# Nanobody mutations against an Actinomycetota nucleotidyltransferase family protein

The target is a nucleotidyltransferase family protein from Actinomycetota: MSDCRAVRLAALLRAGGARFEVVGGTARHLAGDPRVPRDLDVAVRPDDVEALAVALGGVGAVLDPARARRLRVLRVDTAYGPLDVFVGAA

The starting nanobody, numbered sequentially like the target, is: QVQLVESGGGLVQAGGSLRLSCAASGFTISNYPMAWYRQAPGKEREWVAAINHDGRYTRYADSVKGRFTISRDNAKNTVYLQMNSLKPEDTAVYYCNVLLVRPDGDIEDYWGQGTQVTVSA

Computed backbone of the complex, before any changes:
């Protein structure tokens, strides 16, 4: 059975206007790896961090765009599971 | 009490290698992304490398790609930075970090004390 939590969170964030690449275990799972990931890992461009923050607000979570750009790596806990955000170069 | 303790720094000749360790206590790193940062005198702290919770996704700053490797041993609650082909510009205090944004918006931001790396020409 598919991983409902990480895949569902990705779908909710995209519906909320976020733009990102799914990476890590969830990306491998979507490509056919049967192991079910516990976390959603996303790579996001610096220019797309505000849109991600807005989308996260829609699922009850808070992300400060300036902090995310500065630190480039952070964990965000959401009601739909944990999200690991990796902010890349523009 | 959450604590991060960096070690393994020192003085090394250019071209040499060092392996840094970040030992965590008071929490279990196995579910968290981790990162290394560095700060040279007179400069802002800059991101160096990141690793996701299971170690299968890693990212590096352009200035260290191909020379540095981040890794983790979740059983030992420790993150590593293997630094090869060191250059004088790698001289800095190196820090590990975990940042947690909780569901209520509270931020838990934990840094170690840092470990000094000095690379001589």
């Amino acid at each position: 059975m598919s991983d409902c939590r990480a895949v569902r969170l990705a779908a909710l964030l995209r519906a909320g206007g976020a733009r990102f690449e799914v990476v890590g275990g969830t990306a491998r799972h979507l490509a056919g790896d049967p192991r079910v990931p516990r976390d959603l890992d996303v790579a996001v461009r610096p220019d797309d961090v505000e849109a991600l923050a807005v989308a996260l607000g829609g699922v009850g979570a808070v992300l400060d765009p300036a902090r995310a750009r500065r630190l480039r790596v952070l964990r965000v806990d959401t009601a739909y599971g944990p999200l690991d955000v990796f902010v890349g170069a523009a | 009490q959450v604590q991060l303790v960096e070690s393994g720094g020192g003085l090394v000749q250019a071209g040499g290698s060092l392996r840094l360790s970040c030992a965590a206590s008071g929490f279990t790193i196995s579910n968290y992304p981790m990162a290394w940062y560095r700060q040279a005198p007179g400069k802002e702290r800059e991101w160096v490398a990141a690793i996701n919770h299971d170690g299968r996704y890693t990212r590096y700053a352009d200035s260290v790609k191909g020379r540095f490797t981040i890794s983790r041993d979740n059983a030992k609650n420790t993150v590593y930075l293997q630094m090869n082909s060191l250059k004088p510009e790698d001289t800095a205090v190196y820090y590990c970090n975990v940042l947690l944004v909780r569901p209520d918006g509270d931020i838990e931001d934990y840094w170690g004390q840092g470990t000094q790396v000095t690379v001589s020409a």

All structures and effects below come from comparing computed models, and none has been measured.

Candidate 1 changes the binder's proline 33 to tyrosine. This CDR1 proline nestles among target Val73, Arg75, Asp84 and Phe86. The mutation is predicted to weaken binding greatly, and the starting design remains the running best. No reliable complex emerges, perhaps because a site that fits a compact ring has no room for tyrosine.

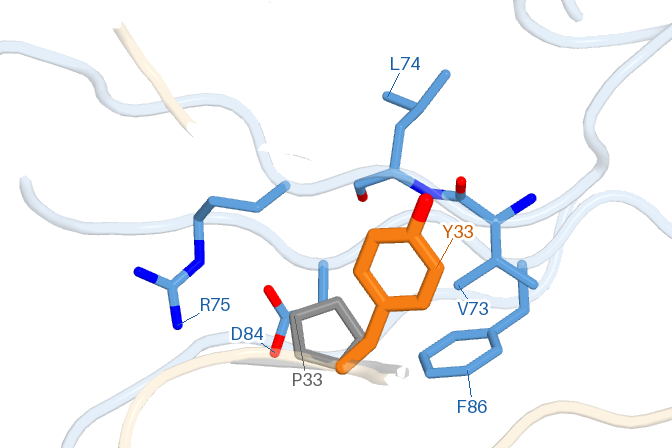
Proline 33 to tyrosine, overlaid on the earlier pose near target Val73, Arg75, Asp84 and Phe86, with the old side chain gray, the new one orange and target residues blue. Dashes in these pictures mark polar contacts in a single prediction; the text follows the consensus of the predictions, so the two can differ.

Candidate 2 mutates tyrosine 32 to glutamine in CDR1, where the aromatic ring lies against target Arg75. Binding is predicted to be severely impaired. The model cannot place the binder with confidence, which suggests that a flexible amide is a poor substitute for a flat ring beside arginine's charged group.

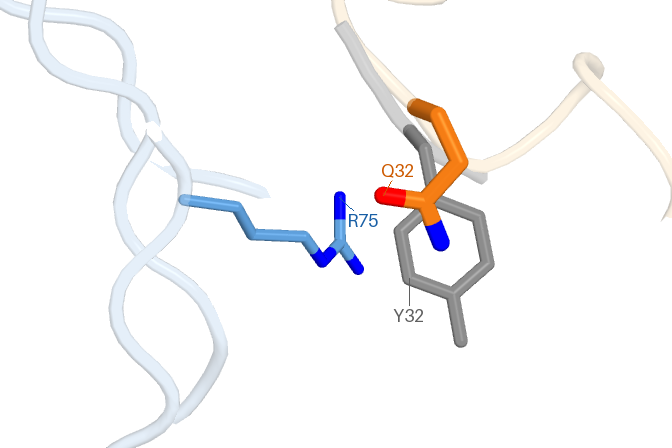
Tyrosine 32 to glutamine, beside target Arg75.

Candidate 3 combines proline 33 to leucine, arginine 56 to lysine and leucine 100 to isoleucine. Pro33 contacts target Val73, Arg75, Asp84 and Phe86. Arg56, in CDR2, pairs with target Asp33 but also lies against Arg28 and near Arg35, while Leu100, in CDR3, touches target Arg75. The set is predicted to weaken binding sharply. With no dependable structure, the cause cannot be assigned, though Pro33 is again replaced.

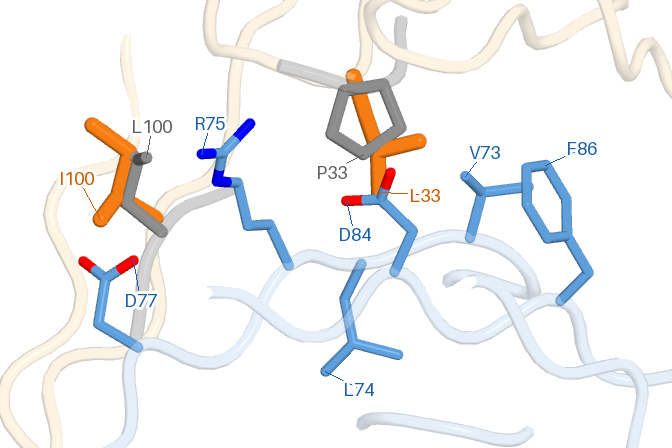
Proline 33 to leucine and leucine 100 to isoleucine, with target Val73, Arg75, Asp77 and Phe86.

Candidate 4 turns arginine 59 to tyrosine, at a CDR2 position that only grazes target Phe86 through Ala89. This is predicted to impair binding heavily. The binder's placement becomes uncertain, and such faint original contacts do not explain why.

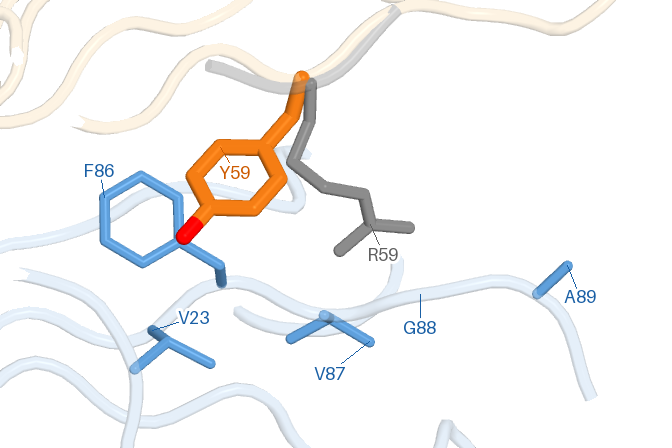
Arginine 59 to tyrosine, overlaid on the earlier pose near target Phe86, Val87, Gly88 and Ala89.

Candidate 5 changes tyrosine 57 to arginine. This CDR2 ring rests on target Val23 and Phe86. The mutation is predicted to weaken binding greatly. No credible arrangement is found, plausibly because a positive charge suits this hydrophobic patch poorly.

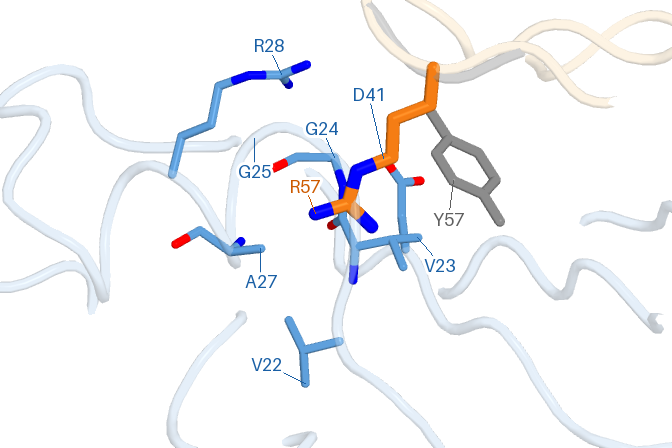
Tyrosine 57 to arginine, overlaid on the earlier pose near target Val23, Gly24, Arg28 and Asp41.

Candidate 6 makes leucine 100 to isoleucine on its own, where the leucine touches target Arg75. It is predicted to improve binding greatly and becomes the running best. Ile100 meets the same arginine, so contacts alone do not explain the gain. Isoleucine branches close to the backbone and favors extended conformations, which may steady CDR3 as neighboring positions 99 and 101 hydrogen-bond to the target's strand. Candidate 3's loss therefore probably involves its other mutations.

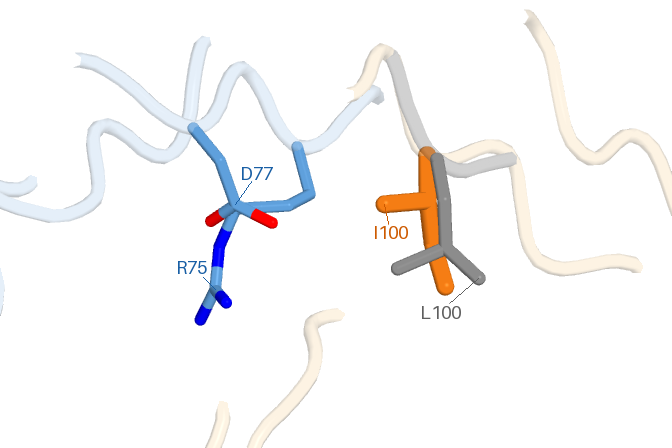
Leucine 100 to isoleucine, with target Arg75 and Asp77.

Candidate 7 joins tyrosine 32 to proline, arginine 56 to lysine and valine 101 to leucine. Tyr32 covers target Arg75, and Arg56 adjoins target Arg28. Val101 touches target Val62 and Val76 and forms backbone hydrogen bonds with Arg75 and Asp77. The combination is predicted to impair binding severely. Pro32 hardly reaches Arg75, while Lys56 keeps the old contacts. Leu101 meets target Leu63, Leu74 and Val76 but loses the bond to Asp77. Binder Asn31 and Tyr37 also lose hydrogen bonds to the target's backbone, so the damage may be spread across the interface.

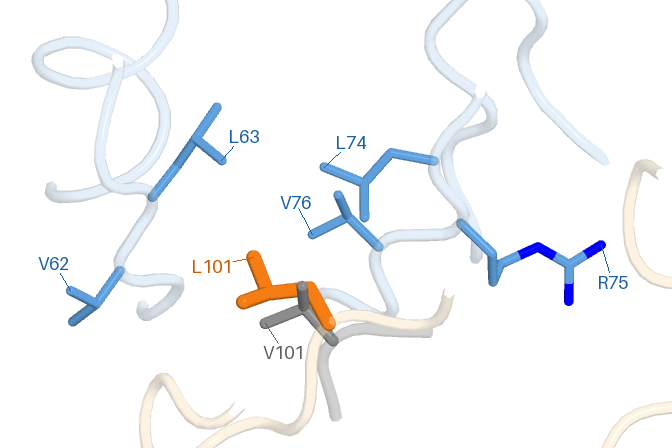
Valine 101 to leucine, among target Val62, Leu63, Leu74 and Val76.

Candidate 8 introduces tyrosine 57 to tryptophan, leucine 99 to glutamate and valine 101 to tryptophan. Tyr57 sits on target Val23 and Phe86, Leu99 on Arg67, Leu71 and Leu74, and Val101 on Val62 and Val76. Binding is predicted to weaken drastically. The complex is too uncertain to read, but bulky rings and a charge among leucines are each possible causes.

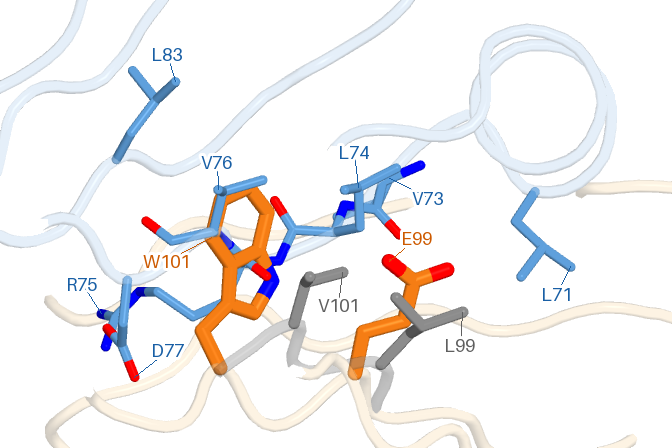
Valine 101 to tryptophan and leucine 99 to glutamate, overlaid on the earlier pose near target Leu71, Leu74 and Val76.

Candidate 9 alters CDR3 with leucine 99 to alanine, proline 103 to valine and isoleucine 107 to leucine. Leu99 contacts target Arg67, Leu71 and Leu74, Pro103 touches Asp77, and Ile107 just brushes Arg67. Together they are predicted to strengthen binding, and all three enter the running best. Ala99 gives up its side-chain contacts but retains the backbone bond to target Arg75. Val103 reaches Thr78 as well as Asp77, and Leu107 settles against Arg67. The loop may fit better overall, though no single mutation can take the credit.

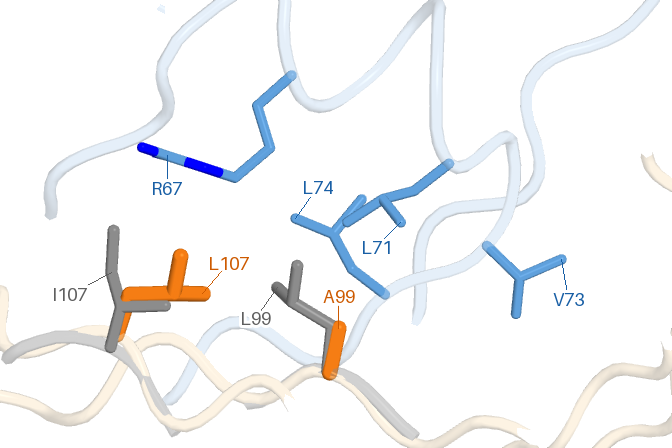
Leucine 99 to alanine and isoleucine 107 to leucine, with target Arg67, Leu71 and Leu74.

Candidate 10 carries asparagine 31 to tryptophan, tyrosine 57 to phenylalanine and isoleucine 100 to glutamine. Asn31 hydrogen-bonds to target Arg75 through the backbone, Ile100 leans on that arginine, and Tyr57 lies on target Val23 and Phe86. The trio is predicted to impair binding greatly. Trp31 contacts target Arg38 and Arg75, Phe57 keeps the same partners, and Gln100 hydrogen-bonds to Arg67 and the backbone of Arg75. However, binder Ala99 and Val101 lose their backbone bonds to Arg75, and binder Asp54 loses a salt bridge with target Arg28. The new contacts apparently cannot make up for disturbed strand pairing.

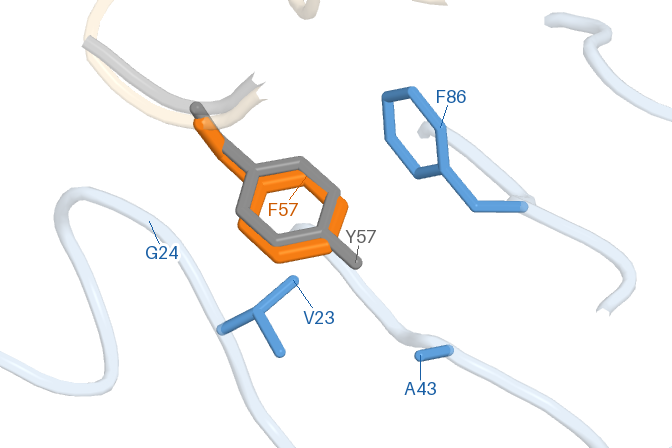
Tyrosine 57 to phenylalanine, with target Val23, Gly24, Ala43 and Phe86.

Candidate 11 changes arginine 102 to isoleucine, at a CDR3 position that forms a salt bridge with target Asp77. This is predicted to weaken binding. Ile102 scarcely meets the aspartate, and the binder's Val103 slips off target Thr78. Losing the charge pair is the likeliest reason.

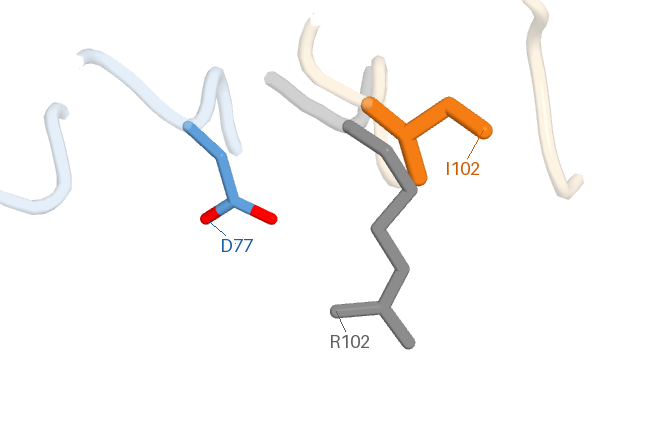
Arginine 102 to isoleucine, beside target Asp77.

Candidate 12 groups asparagine 52 to tyrosine, valine 101 to isoleucine and aspartate 109 to serine. Asn52, in CDR2, hydrogen-bonds to target Asp41 and touches Phe86. Val101 contacts target Val62 and Val76, and Asp109 only skims Leu71. Binding is predicted to be much weakened. Tyr52 spreads over target Val23, Gly24, Asp41 and Phe86 without the hydrogen bond. Ile101 trades Val62 for Leu74 while keeping its backbone bonds, and Ser109 stays peripheral. Covering Asp41 without a polar partner may be costly, but that effect is not isolated.

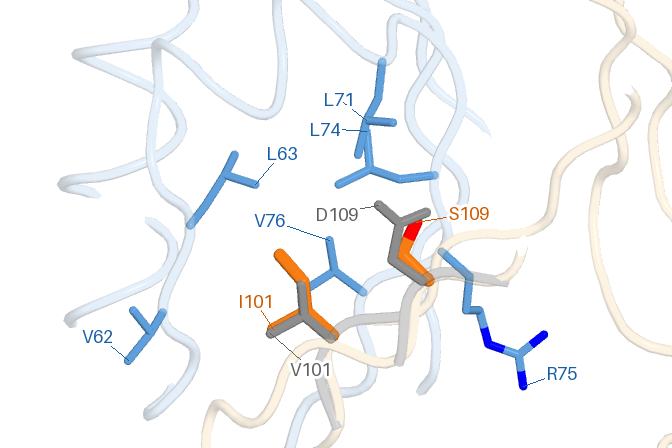
Valine 101 to isoleucine and aspartate 109 to serine, with target Val62, Leu71, Leu74 and Val76.

Candidate 13 mutates arginine 56 to methionine. The arginine lies against target Arg28 and near Arg35, both positive like itself. The mutation is predicted to leave binding about the same and is not kept. Met56 still touches Arg28, now without the like charge, so that repulsion seems to cost little.

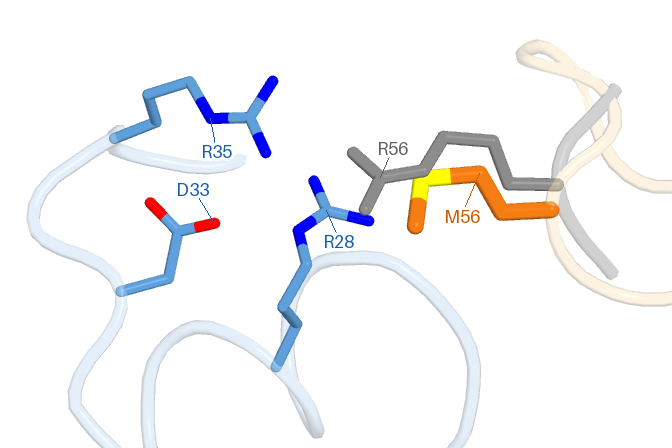
Arginine 56 to methionine, with target Arg28, Asp33 and Arg35.

Candidate 14 applies isoleucine 51 to glycine, histidine 53 to methionine and glycine 105 to tryptophan. His53, in CDR2, touches and hydrogen-bonds to target Asp39, whereas Ile51 and Gly105 make only glancing contact with target Phe86 and Val62, respectively. The set is predicted to impair binding. Met53 lies against Arg38 and Asp39 with no hydrogen bond, Gly51 remains marginal, and Trp105 finds no lasting partner. The lost bond or a looser CDR2 could be responsible.

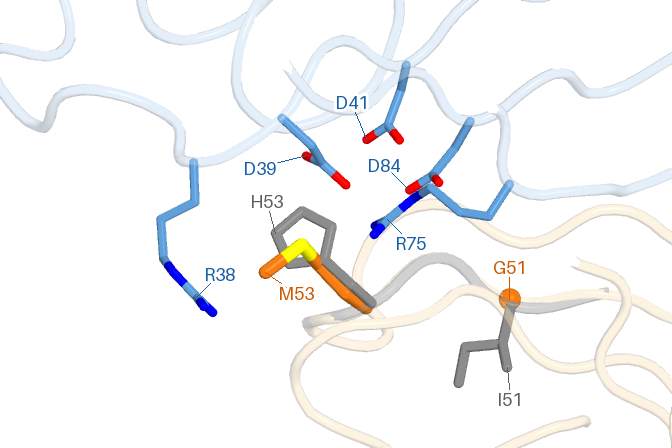
Histidine 53 to methionine and isoleucine 51 to glycine, with target Arg38, Asp39 and Asp41.

Candidate 15 changes arginine 56 to serine, at the position beside target Arg28 and Arg35. Binding is predicted to be essentially unchanged, and the running best keeps its arginine. Ser56 hydrogen-bonds to Arg28. Since long, short, charged and neutral side chains fare alike, this position appears permissive.

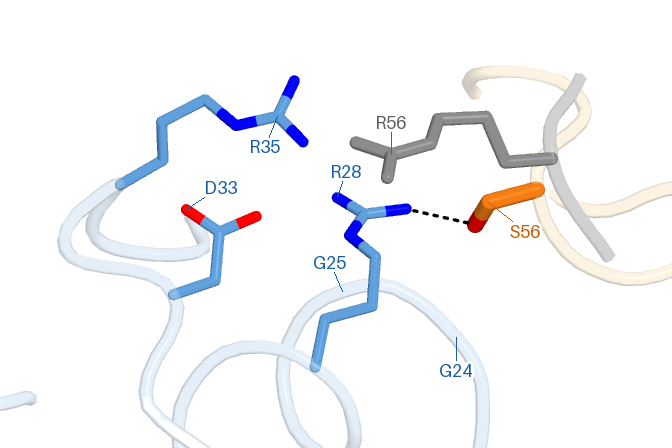
Arginine 56 to serine, with target Gly24, Arg28, Asp33 and Arg35.

Candidate 16 brings together proline 33 to threonine, asparagine 52 to glycine and tyrosine 57 to arginine. All three original residues touch target Phe86, and Asn52 also bonds to Asp41. The mutations are predicted to weaken binding profoundly. No trustworthy complex results, consistent with stripping the cover from Phe86, although Arg57 alone has the same effect in candidate 5.

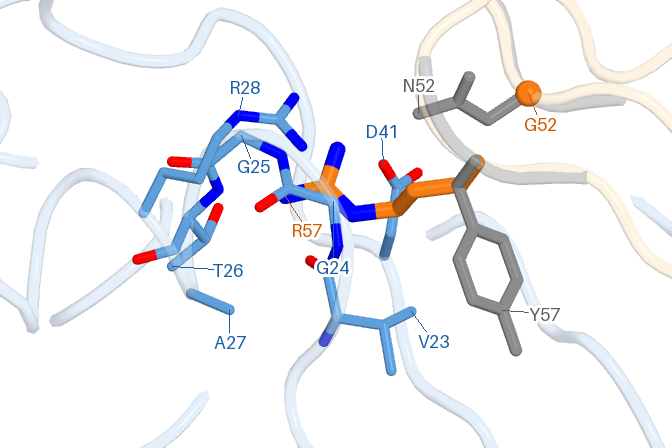
Tyrosine 57 to arginine and asparagine 52 to glycine, overlaid on the earlier pose near target Val23, Arg28 and Asp41.

Candidate 17 combines asparagine 31 to tryptophan, proline 33 to asparagine and valine 101 to tryptophan. All three positions contact target Arg75, with Pro33 also meeting Val73, Asp84 and Phe86, and Val101 meeting Val62, Val76 and Asp77. This is predicted to impair binding greatly. The binder has no well-defined placement, perhaps because CDR1 and CDR3 are both disturbed along the same target strand.

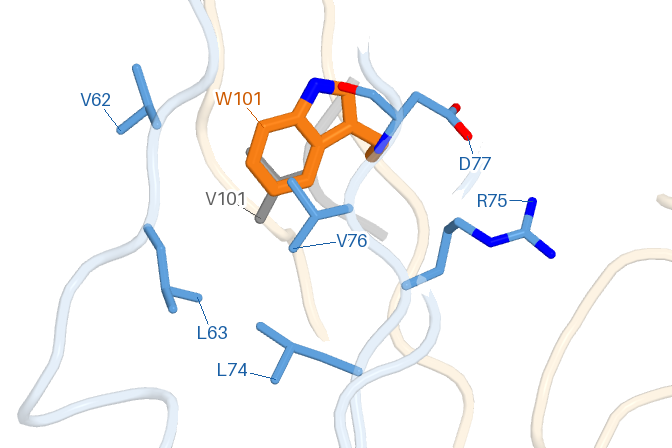
Valine 101 to tryptophan, overlaid on the earlier pose near target Val62, Leu74, Val76 and Asp77.

Candidate 18 trims alanine 35 to glycine in CDR1, where the methyl group touches target Val73. It is predicted to improve binding and becomes the running best. Gly35 makes almost no contact with Val73, so the contacts offer no direct explanation. Removing the methyl may let the surrounding surfaces settle together.

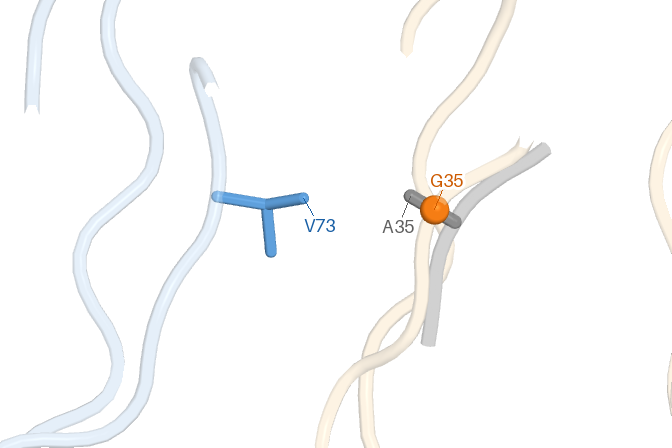
Alanine 35 to glycine, beside target Val73.

Candidate 18 is the best design overall, carrying Gly35, Ala99, Ile100, Val103 and Leu107. Its interface is modelled with confidence, and it is predicted to bind far more strongly than the starting nanobody: QVQLVESGGGLVQAGGSLRLSCAASGFTISNYPMGWYRQAPGKEREWVAAINHDGRYTRYADSVKGRFTISRDNAKNTVYLQMNSLKPEDTAVYYCNVAIVRVDGDLEDYWGQGTQVTVSA

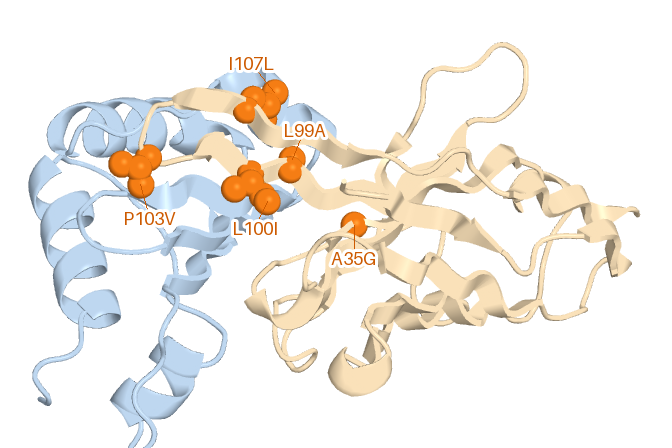
The final complex, with the target pale blue, the binder pale orange and side chains that differ from the start as orange spheres.

The predictions favor a binder that follows the target's strand from Val73 to Asp77. In CDR3, that means backbone hydrogen bonds from positions 99 and 101, isoleucine at 100 against target Arg75, a compact valine at 101, and a positive residue at 102 for target Asp77. Alanine at 99, valine at 103 and leucine at 107 are favored as a group.

In the other loops, the models prefer tyrosine at 32 over target Arg75, proline at 33 between target Val73 and Phe86, glycine at 35, and tyrosine at 57 on target Val23 and Phe86. Asparagine at 52 supplies a polar partner for target Asp41, though it is only tested alongside other mutations. Framework Tyr37, Trp47 and Trp111 hold target Leu71 and Arg72, but are never varied. Position 56 tolerates varied chemistry.

The predictions argue against bulk at 33, loss of the ring at 32, a positive charge at 57, tyrosine at 59 and removal of the charge at 102. Every combination that enlarges Val101 also fares poorly, and extra side-chain contacts seem a poor trade for the backbone pairing.